Nanobody design against a Paenibacillus NlpC family hydrolase

A loop serine, touched by both CDR1 and CDR2 of the starting nanobody, marked the site on this target, a cell wall-associated NlpC family hydrolase from Paenibacillus. All structures and binding outcomes here were predicted by a model, not measured.

Target sequence: MNQVLGTPYLWGGTTKAGFDCSGFILYVLKKFNVDDLPRTSQSQAKVGTPVAKENLRSGDLVFFNTFGNGISHAGIYLGDDQFAHSSSSKGVSISKLSERYYKDRYVTARRVVDKESYLSMVN

Starting nanobody: QVQLVESGGGLVQAEGSLRLSCLVSGDLYGDYTLGWYRQAPGKQREFVARIFIVGITEYADSVRGRFTISKDNSKKTLYLQMGSLQPEDTAVYYCRLYSRRSYWGQGTQVTVSS

Structure prediction before any mutation:
Amino acid sequence: MNQVLGTPYLWGGTTKAGFDCSGFILYVLKKFNVDDLPRTSQSQAKVGTPVAKENLRSGDLVFFNTFGNGISHAGIYLGDDQFAHSSSSKGVSISKLSERYYKDRYVTARRVVDKESYLSMVN
Amino acid sequence: QVQLVESGGGLVQAEGSLRLSCLVSGDLYGDYTLGWYRQAPGKQREFVARIFIVGITEYADSVRGRFTISKDNSKKTLYLQMGSLQPEDTAVYYCRLYSRRSYWGQGTQVTVSS
């Protein structure tokens, strides 16, 4: 799991052979006992608790409207304005929320990792 | 306050291995990222590797495949396993904790002889 950067994008992918955007989220969060997320980014954007951008913490999901017709992309917040995601152009990479492309397309964020699981990450 | 203390540096022959440790002490509340940087004589400090609290790792191109970053939360320790060491890896290695501000350790010297 730790060495996922650079994994290619693969439509329908949920493994290190390749990930789509929502499949990457399933893969990363499975180890934190979040194994019942929906398969698509559009459905993932409706689960958990809404989180304001200023209250983001590592493990929160961030969602974007990259096609102009609703939620179409997702990533996992890493702290310090950064998120990890699988994009069709770069595969698994790290981007900044403040980068103009993602800033302009940001829609919402969701917290799906419970307090106990989060505390075990930081401790 | 947060304190970082590196250890495990030393003299090693080329192609050898070495494991660096960084003991993290103090109050760790909220998000942080842990990483390693290095500074060779006459050069600027450069990124080596980092690990995010969700477990994702990132490496500088010059060390990818040879170095492995990891952490043990129960021991509050960050590690850097360095393999296939070359003279170009000679540097002082620094542990860094990223939060609202950065904290740095004092550094540990790694010297790779040919």
């Amino acid at each position: 799991m730790n060495q996922v950067l650079g994994t290619p994008y693969l439509w329908g992918g949920t493994t290190k052979a390749g990930f789509d955007c929502s499949g990457f989220i399933l893969y990363v969060l499975k180890k934190f006992n979040v194994d019942d997320l929906p398969r698509t980014s559009q459905s993932q954007a409706k689960v958990g608790t809404p989180v304001a951008k200023e209250n983001l913490r590592s493990g929160d999901l961030v969602f974007f409207n990259t096609f102009g017709n609703g939620i179409s992309h997702a990533g996992i917040y890493l702290g310090d304005d950064q998120f990890a995601h699988s994009s069709s152009s770069k595969g698994v990479s790290i981007s900044k929320l403040s980068e103009r492309y993602y800033k302009d397309r940001y829609v919402t964020a969701r917290r799906v990792v419970d307090k106990e699981s989060y505390l075990s990450m930081v401790n | 306050q947060v304190q970082l203390v590196e250890s495990g540096g030393g003299l090693v022959q080329a192609e050898g291995s070495l494991r660096l440790s960084c003991l993290v002490s103090g109050d760790l509340y909220g998000d942080y990222t842990l990483g390693w940087y290095r500074q060779a004589p006459g050069k600027q400090r450069e990124f080596v590797a980092r690990i995010f609290i969700v477990g994702i790792t990132e490496y500088a191109d010059s060390v990818r495949g040879r170095f492995t970053i990891s952490k043990d939360n129960s021991k509050k320790t960050l590690y850097l396993q360095m393999g296939s060491l070359q003279p170009e890896d000679t540097a002082v290695y620094y542990c860094r904790l990223y939060s609202r501000r950065s904290y740095w350790g004092q550094g540990t010297q790694v010297t790779v002889s040919s």

Numbering ran sequentially along each chain, without an antibody scheme. That serine, target S58, met binder D31, I53 and V54. Elsewhere the nanobody reached the target's N-terminal loop, several strand residues and its C-terminal helix. Each trial was compared with the best design so far, called the reference.

1. F52M, in CDR2, made predicted binding far weaker. The phenylalanine had rested against target strand residues L78 and I94, whereas the variant could not be placed reliably. A flexible methionine was probably a poor substitute for a broad ring on this hydrophobic patch.

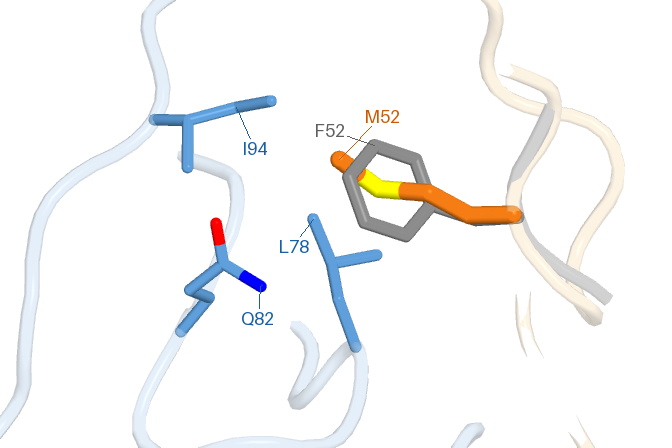
F52M laid onto the earlier design's pose, with the old side chain gray, the new one orange, and target L78, Q82 and I94 blue. Each close-up shows one of several predicted models, with close polar atoms joined by dashes; the text counts only contacts that most of the models share.

2. G30Y, in CDR1, came out ahead in the prediction and became the reference. Glycine and tyrosine alike only grazed target Y118 and V122, so the contacts did not explain the gain.

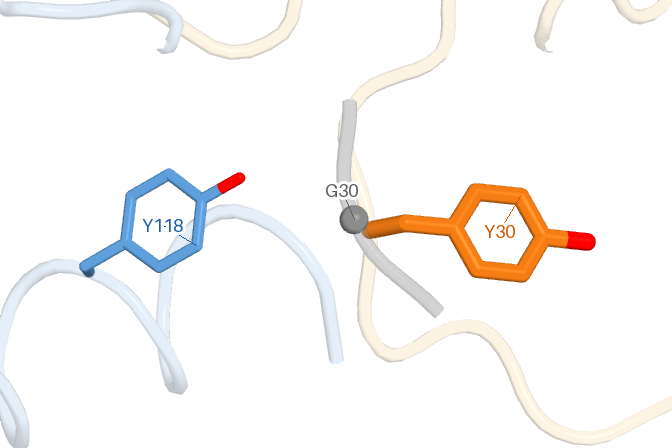
G30Y beside target Y118.

3. With D31Y, also in CDR1, the modelled interaction got far weaker. The aspartate had lain against target R57 and S58 and hydrogen-bonded to S58 and Y118. The variant had no dependable pose; losing the negative charge near R57 may have been responsible, perhaps compounded by the ring's bulk.

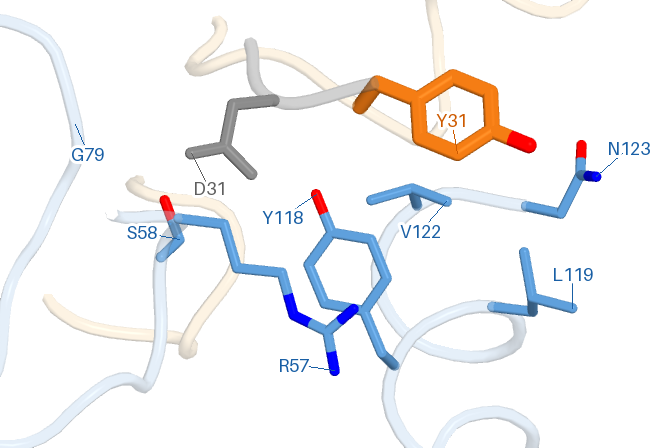
D31Y laid onto the earlier design's pose, near target R57, S58 and Y118.

4. I53V, in CDR2, was predicted to destabilize the complex. In the reference, isoleucine touched target S58 and Y118, while the shorter valine touched S58 and M121. Binder D31 also lost its contact with target R57 and its hydrogen bonds to S58, suggesting that isoleucine helped seat CDR1.

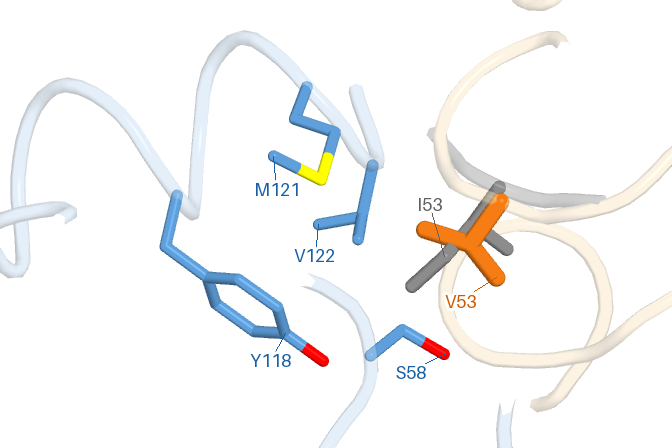
I53V among target S58, Y118, M121 and V122.

5. Y98W, in CDR3, was expected to give a stronger binder and was carried forward. Tyrosine had leaned on target D80; tryptophan kept that contact and added a hydrogen bond, for which its ring NH is a natural donor. The backbone of binder L28 also gained a hydrogen bond to target N123, and either addition could have helped.

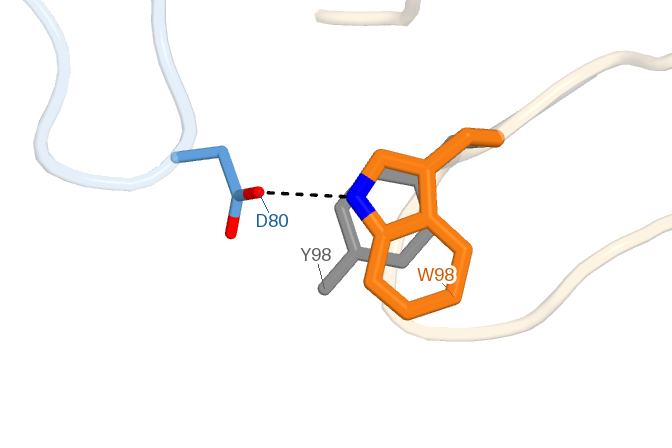
Y98W next to target D80.

6. D31S came out far behind in the prediction. Serine preserved the hydrogen bonds to target S58 and Y118 but no longer fitted closely against R57 and S58, and binder L28 lost its bond to target N123. Hydrogen bonding alone was apparently insufficient without aspartate's shape or charge.

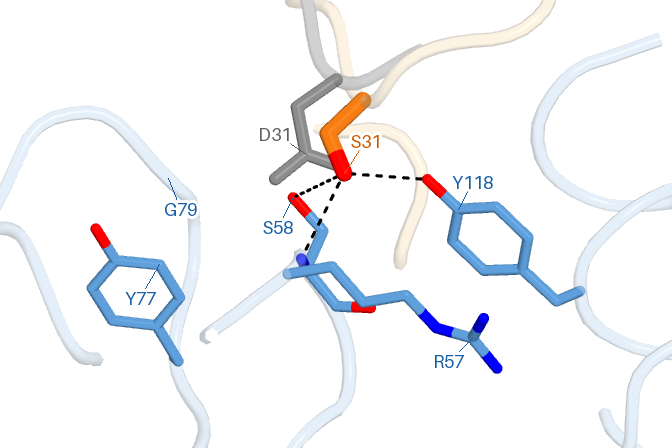
D31S with target R57, S58 and Y118.

7. For Y32N, in CDR1, predicted binding was far weaker. Tyrosine had pressed against target V122 and hydrogen-bonded to its backbone, but asparagine, probably too short, made no lasting contact. Binder D31 shifted onto target Y118, losing R57 and the S58 backbone, and binder L28 let go of target N123.

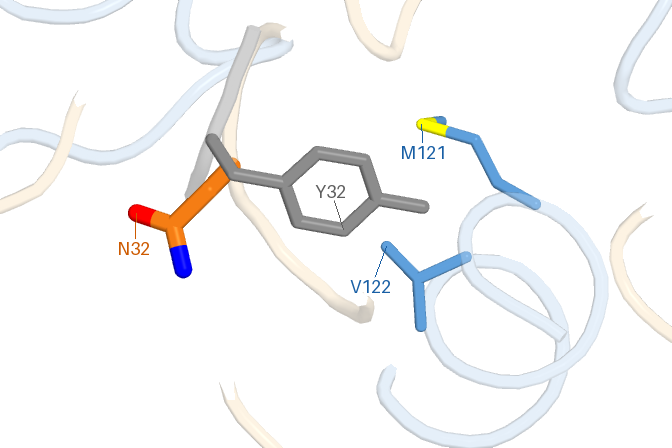
Y32N near target M121 and V122.

8. I51A, in CDR2, weakened the modelled interaction. Isoleucine had only brushed target N2. Alanine and binder T57 now met target M1, and binder G55 gained a backbone hydrogen bond with N2, while binder N73 lost its bond to target M121. The added contacts did not explain the setback, but this position usually faces a nanobody's core, so alanine may have left the loop less supported.

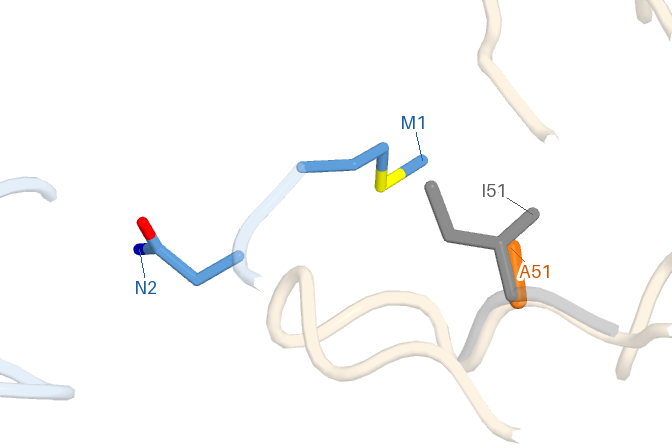
I51A beside target M1 and N2.

9. E58D, in CDR2, was predicted to stabilize the complex and joined the reference. Both acidic side chains sat against target L5. The shorter aspartate may have had less flexibility to lose on binding, though the contacts themselves showed no reason for the gain.

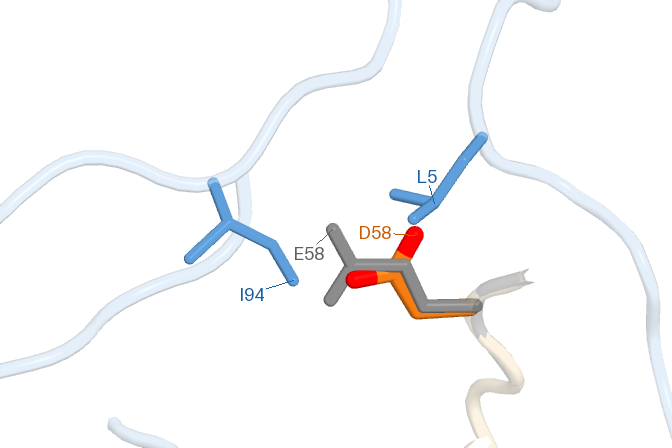
E58D with target L5 and I94.

10. D31N was expected to give a far weaker binder. Asparagine kept only part of the hydrogen bonding to target S58 and Y118 and lost the close fit against R57 and S58; binder L28's bond to target N123 went too. Because asparagine is nearly aspartate's shape but neutral, this pointed to a need for the carboxylate itself.

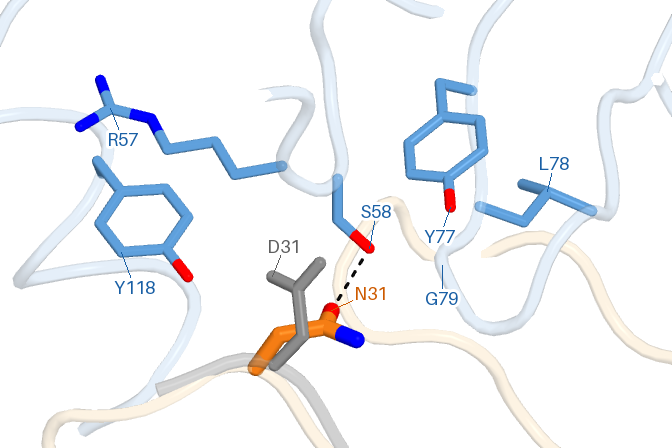
D31N among target R57, S58 and Y118.

11. Y59Q, in CDR2, left predicted binding about the same and was not kept. Tyrosine had lain along target Q3 and hydrogen-bonded to it, whereas glutamine scarcely reached it. That contact therefore seemed to contribute little.

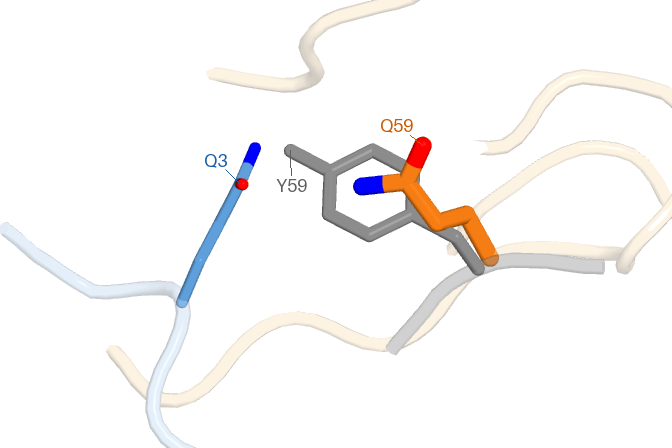
Y59Q next to target Q3.

12. D31T was predicted to destabilize the complex greatly. Aspartate's network with target R57, S58 and Y118 gave way to faint contact with Y118 and V122, and binder L28 again lost target N123. Threonine lacked the charge, and its branched shape may also have fitted poorly.

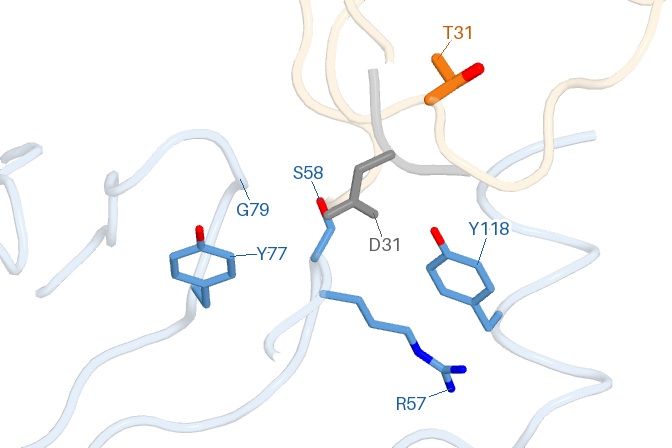
D31T near target R57, S58 and Y118.

13. G55A, in CDR2, came out about level in the prediction, so glycine stayed. Glycine had skimmed target N2, and alanine skimmed both N2 and F32. There appeared to be room for a methyl group but little reward for it.

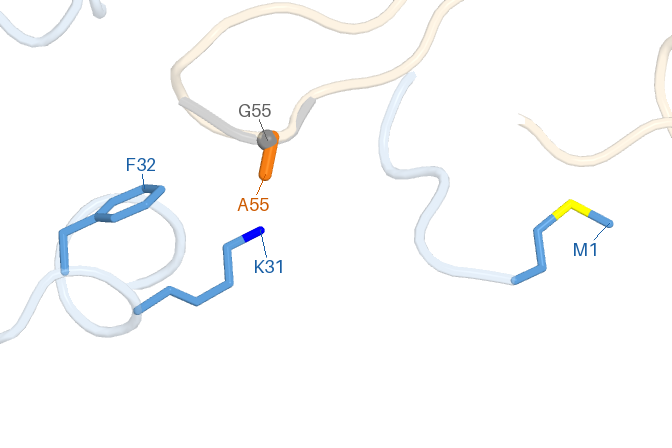
G55A with target M1, K31 and F32.

14. Y32F came out behind in the prediction. Phenylalanine still rested on target V122 but had no hydroxyl to bond with its backbone, and binder L28's bond to target N123 disappeared. The setback was smaller than with asparagine, suggesting that ring and hydroxyl each contributed.

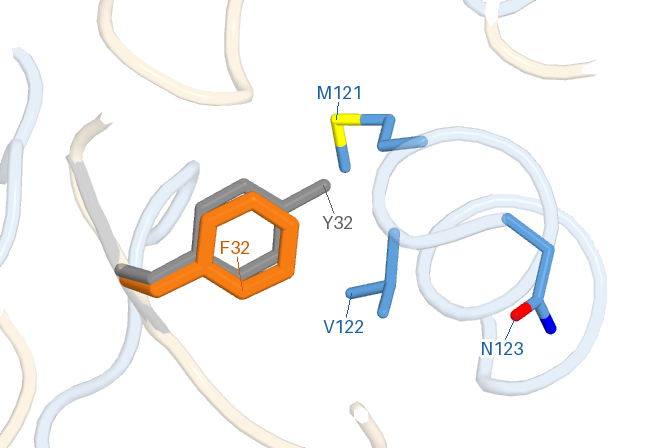
Y32F beside target M121, V122 and N123.

15. With G55Q, the modelled interaction was essentially unchanged, and the reference stood. Where glycine had hardly met target N2, glutamine bonded to it through its own backbone and also lay against target F32. Binder K71 lost a hydrogen bond to the backbone of target M121, possibly offsetting those gains.

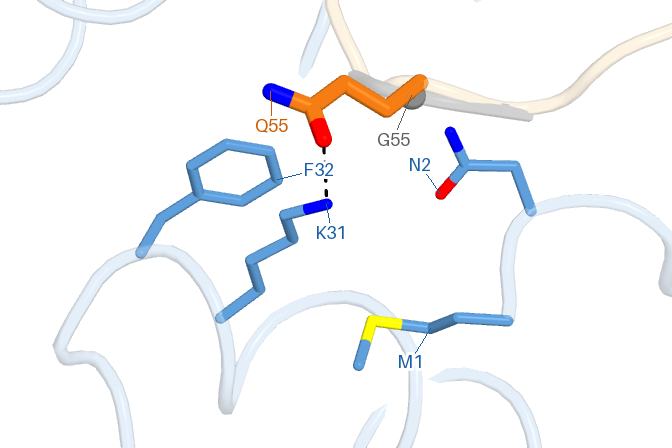
G55Q among target M1, N2, K31 and F32.

16. F52H made predicted binding far weaker. Histidine kept phenylalanine's contact with target L78 but not I94. Binder R50 lost its hydrogen bond to target Q82, binder T57 its backbone pairing with N2, and binder W98 its close fit against D80. New contacts from binder V54 to target M121 and binder I56 to target F24 did not compensate. As with methionine, the patch seemed to prefer a large nonpolar ring.

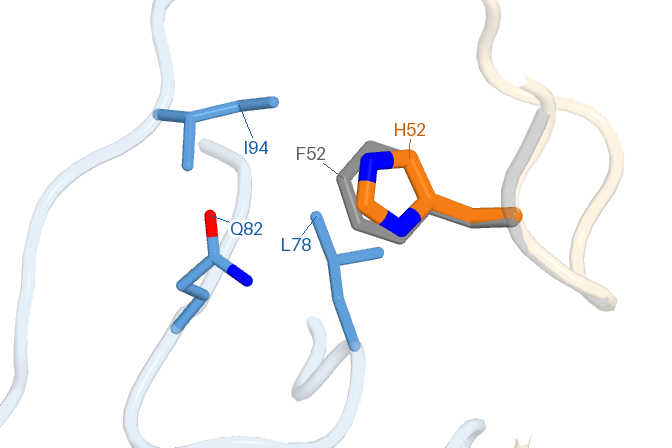
F52H with target L78, Q82 and I94.

The best design overall was the reference from trial 9, carrying the mutations G30Y, E58D and Y98W. It was expected to be a far stronger binder than the starting nanobody, and its interface was modelled with confidence.

Final nanobody: QVQLVESGGGLVQAEGSLRLSCLVSGDLYYDYTLGWYRQAPGKQREFVARIFIVGITDYADSVRGRFTISKDNSKKTLYLQMGSLQPEDTAVYYCRLWSRRSYWGQGTQVTVSS

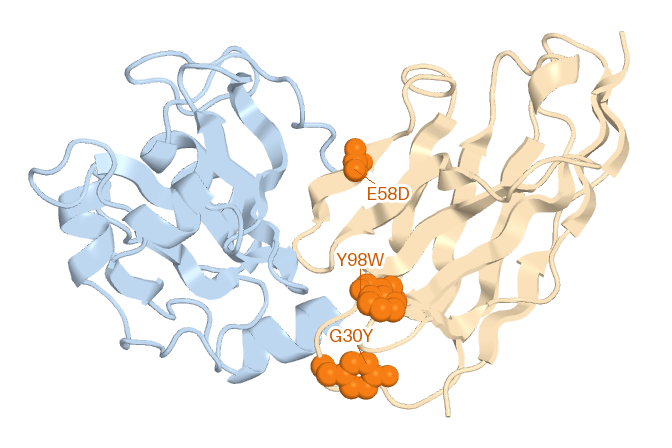
The whole final complex, with the target pale blue, the binder pale orange, and the side chains changed by G30Y, E58D and Y98W as orange spheres.

For this target, the predictions favored an interface carried by binder positions 31, 32 and 52: aspartate against target R57, S58 and Y118, tyrosine offering both ring and hydroxyl to target V122, and phenylalanine across target L78 and I94. They also favored tryptophan at binder position 98, facing target D80, and, for less clear reasons, tyrosine at 30 and aspartate at 58. Binder positions 55 and 59 tolerated the mutations tried. The changes to avoid in the binder were neutral replacements for D31, loss of the ring or hydroxyl of Y32, a flexible or polar substitute for F52, and shortening of I51 or I53.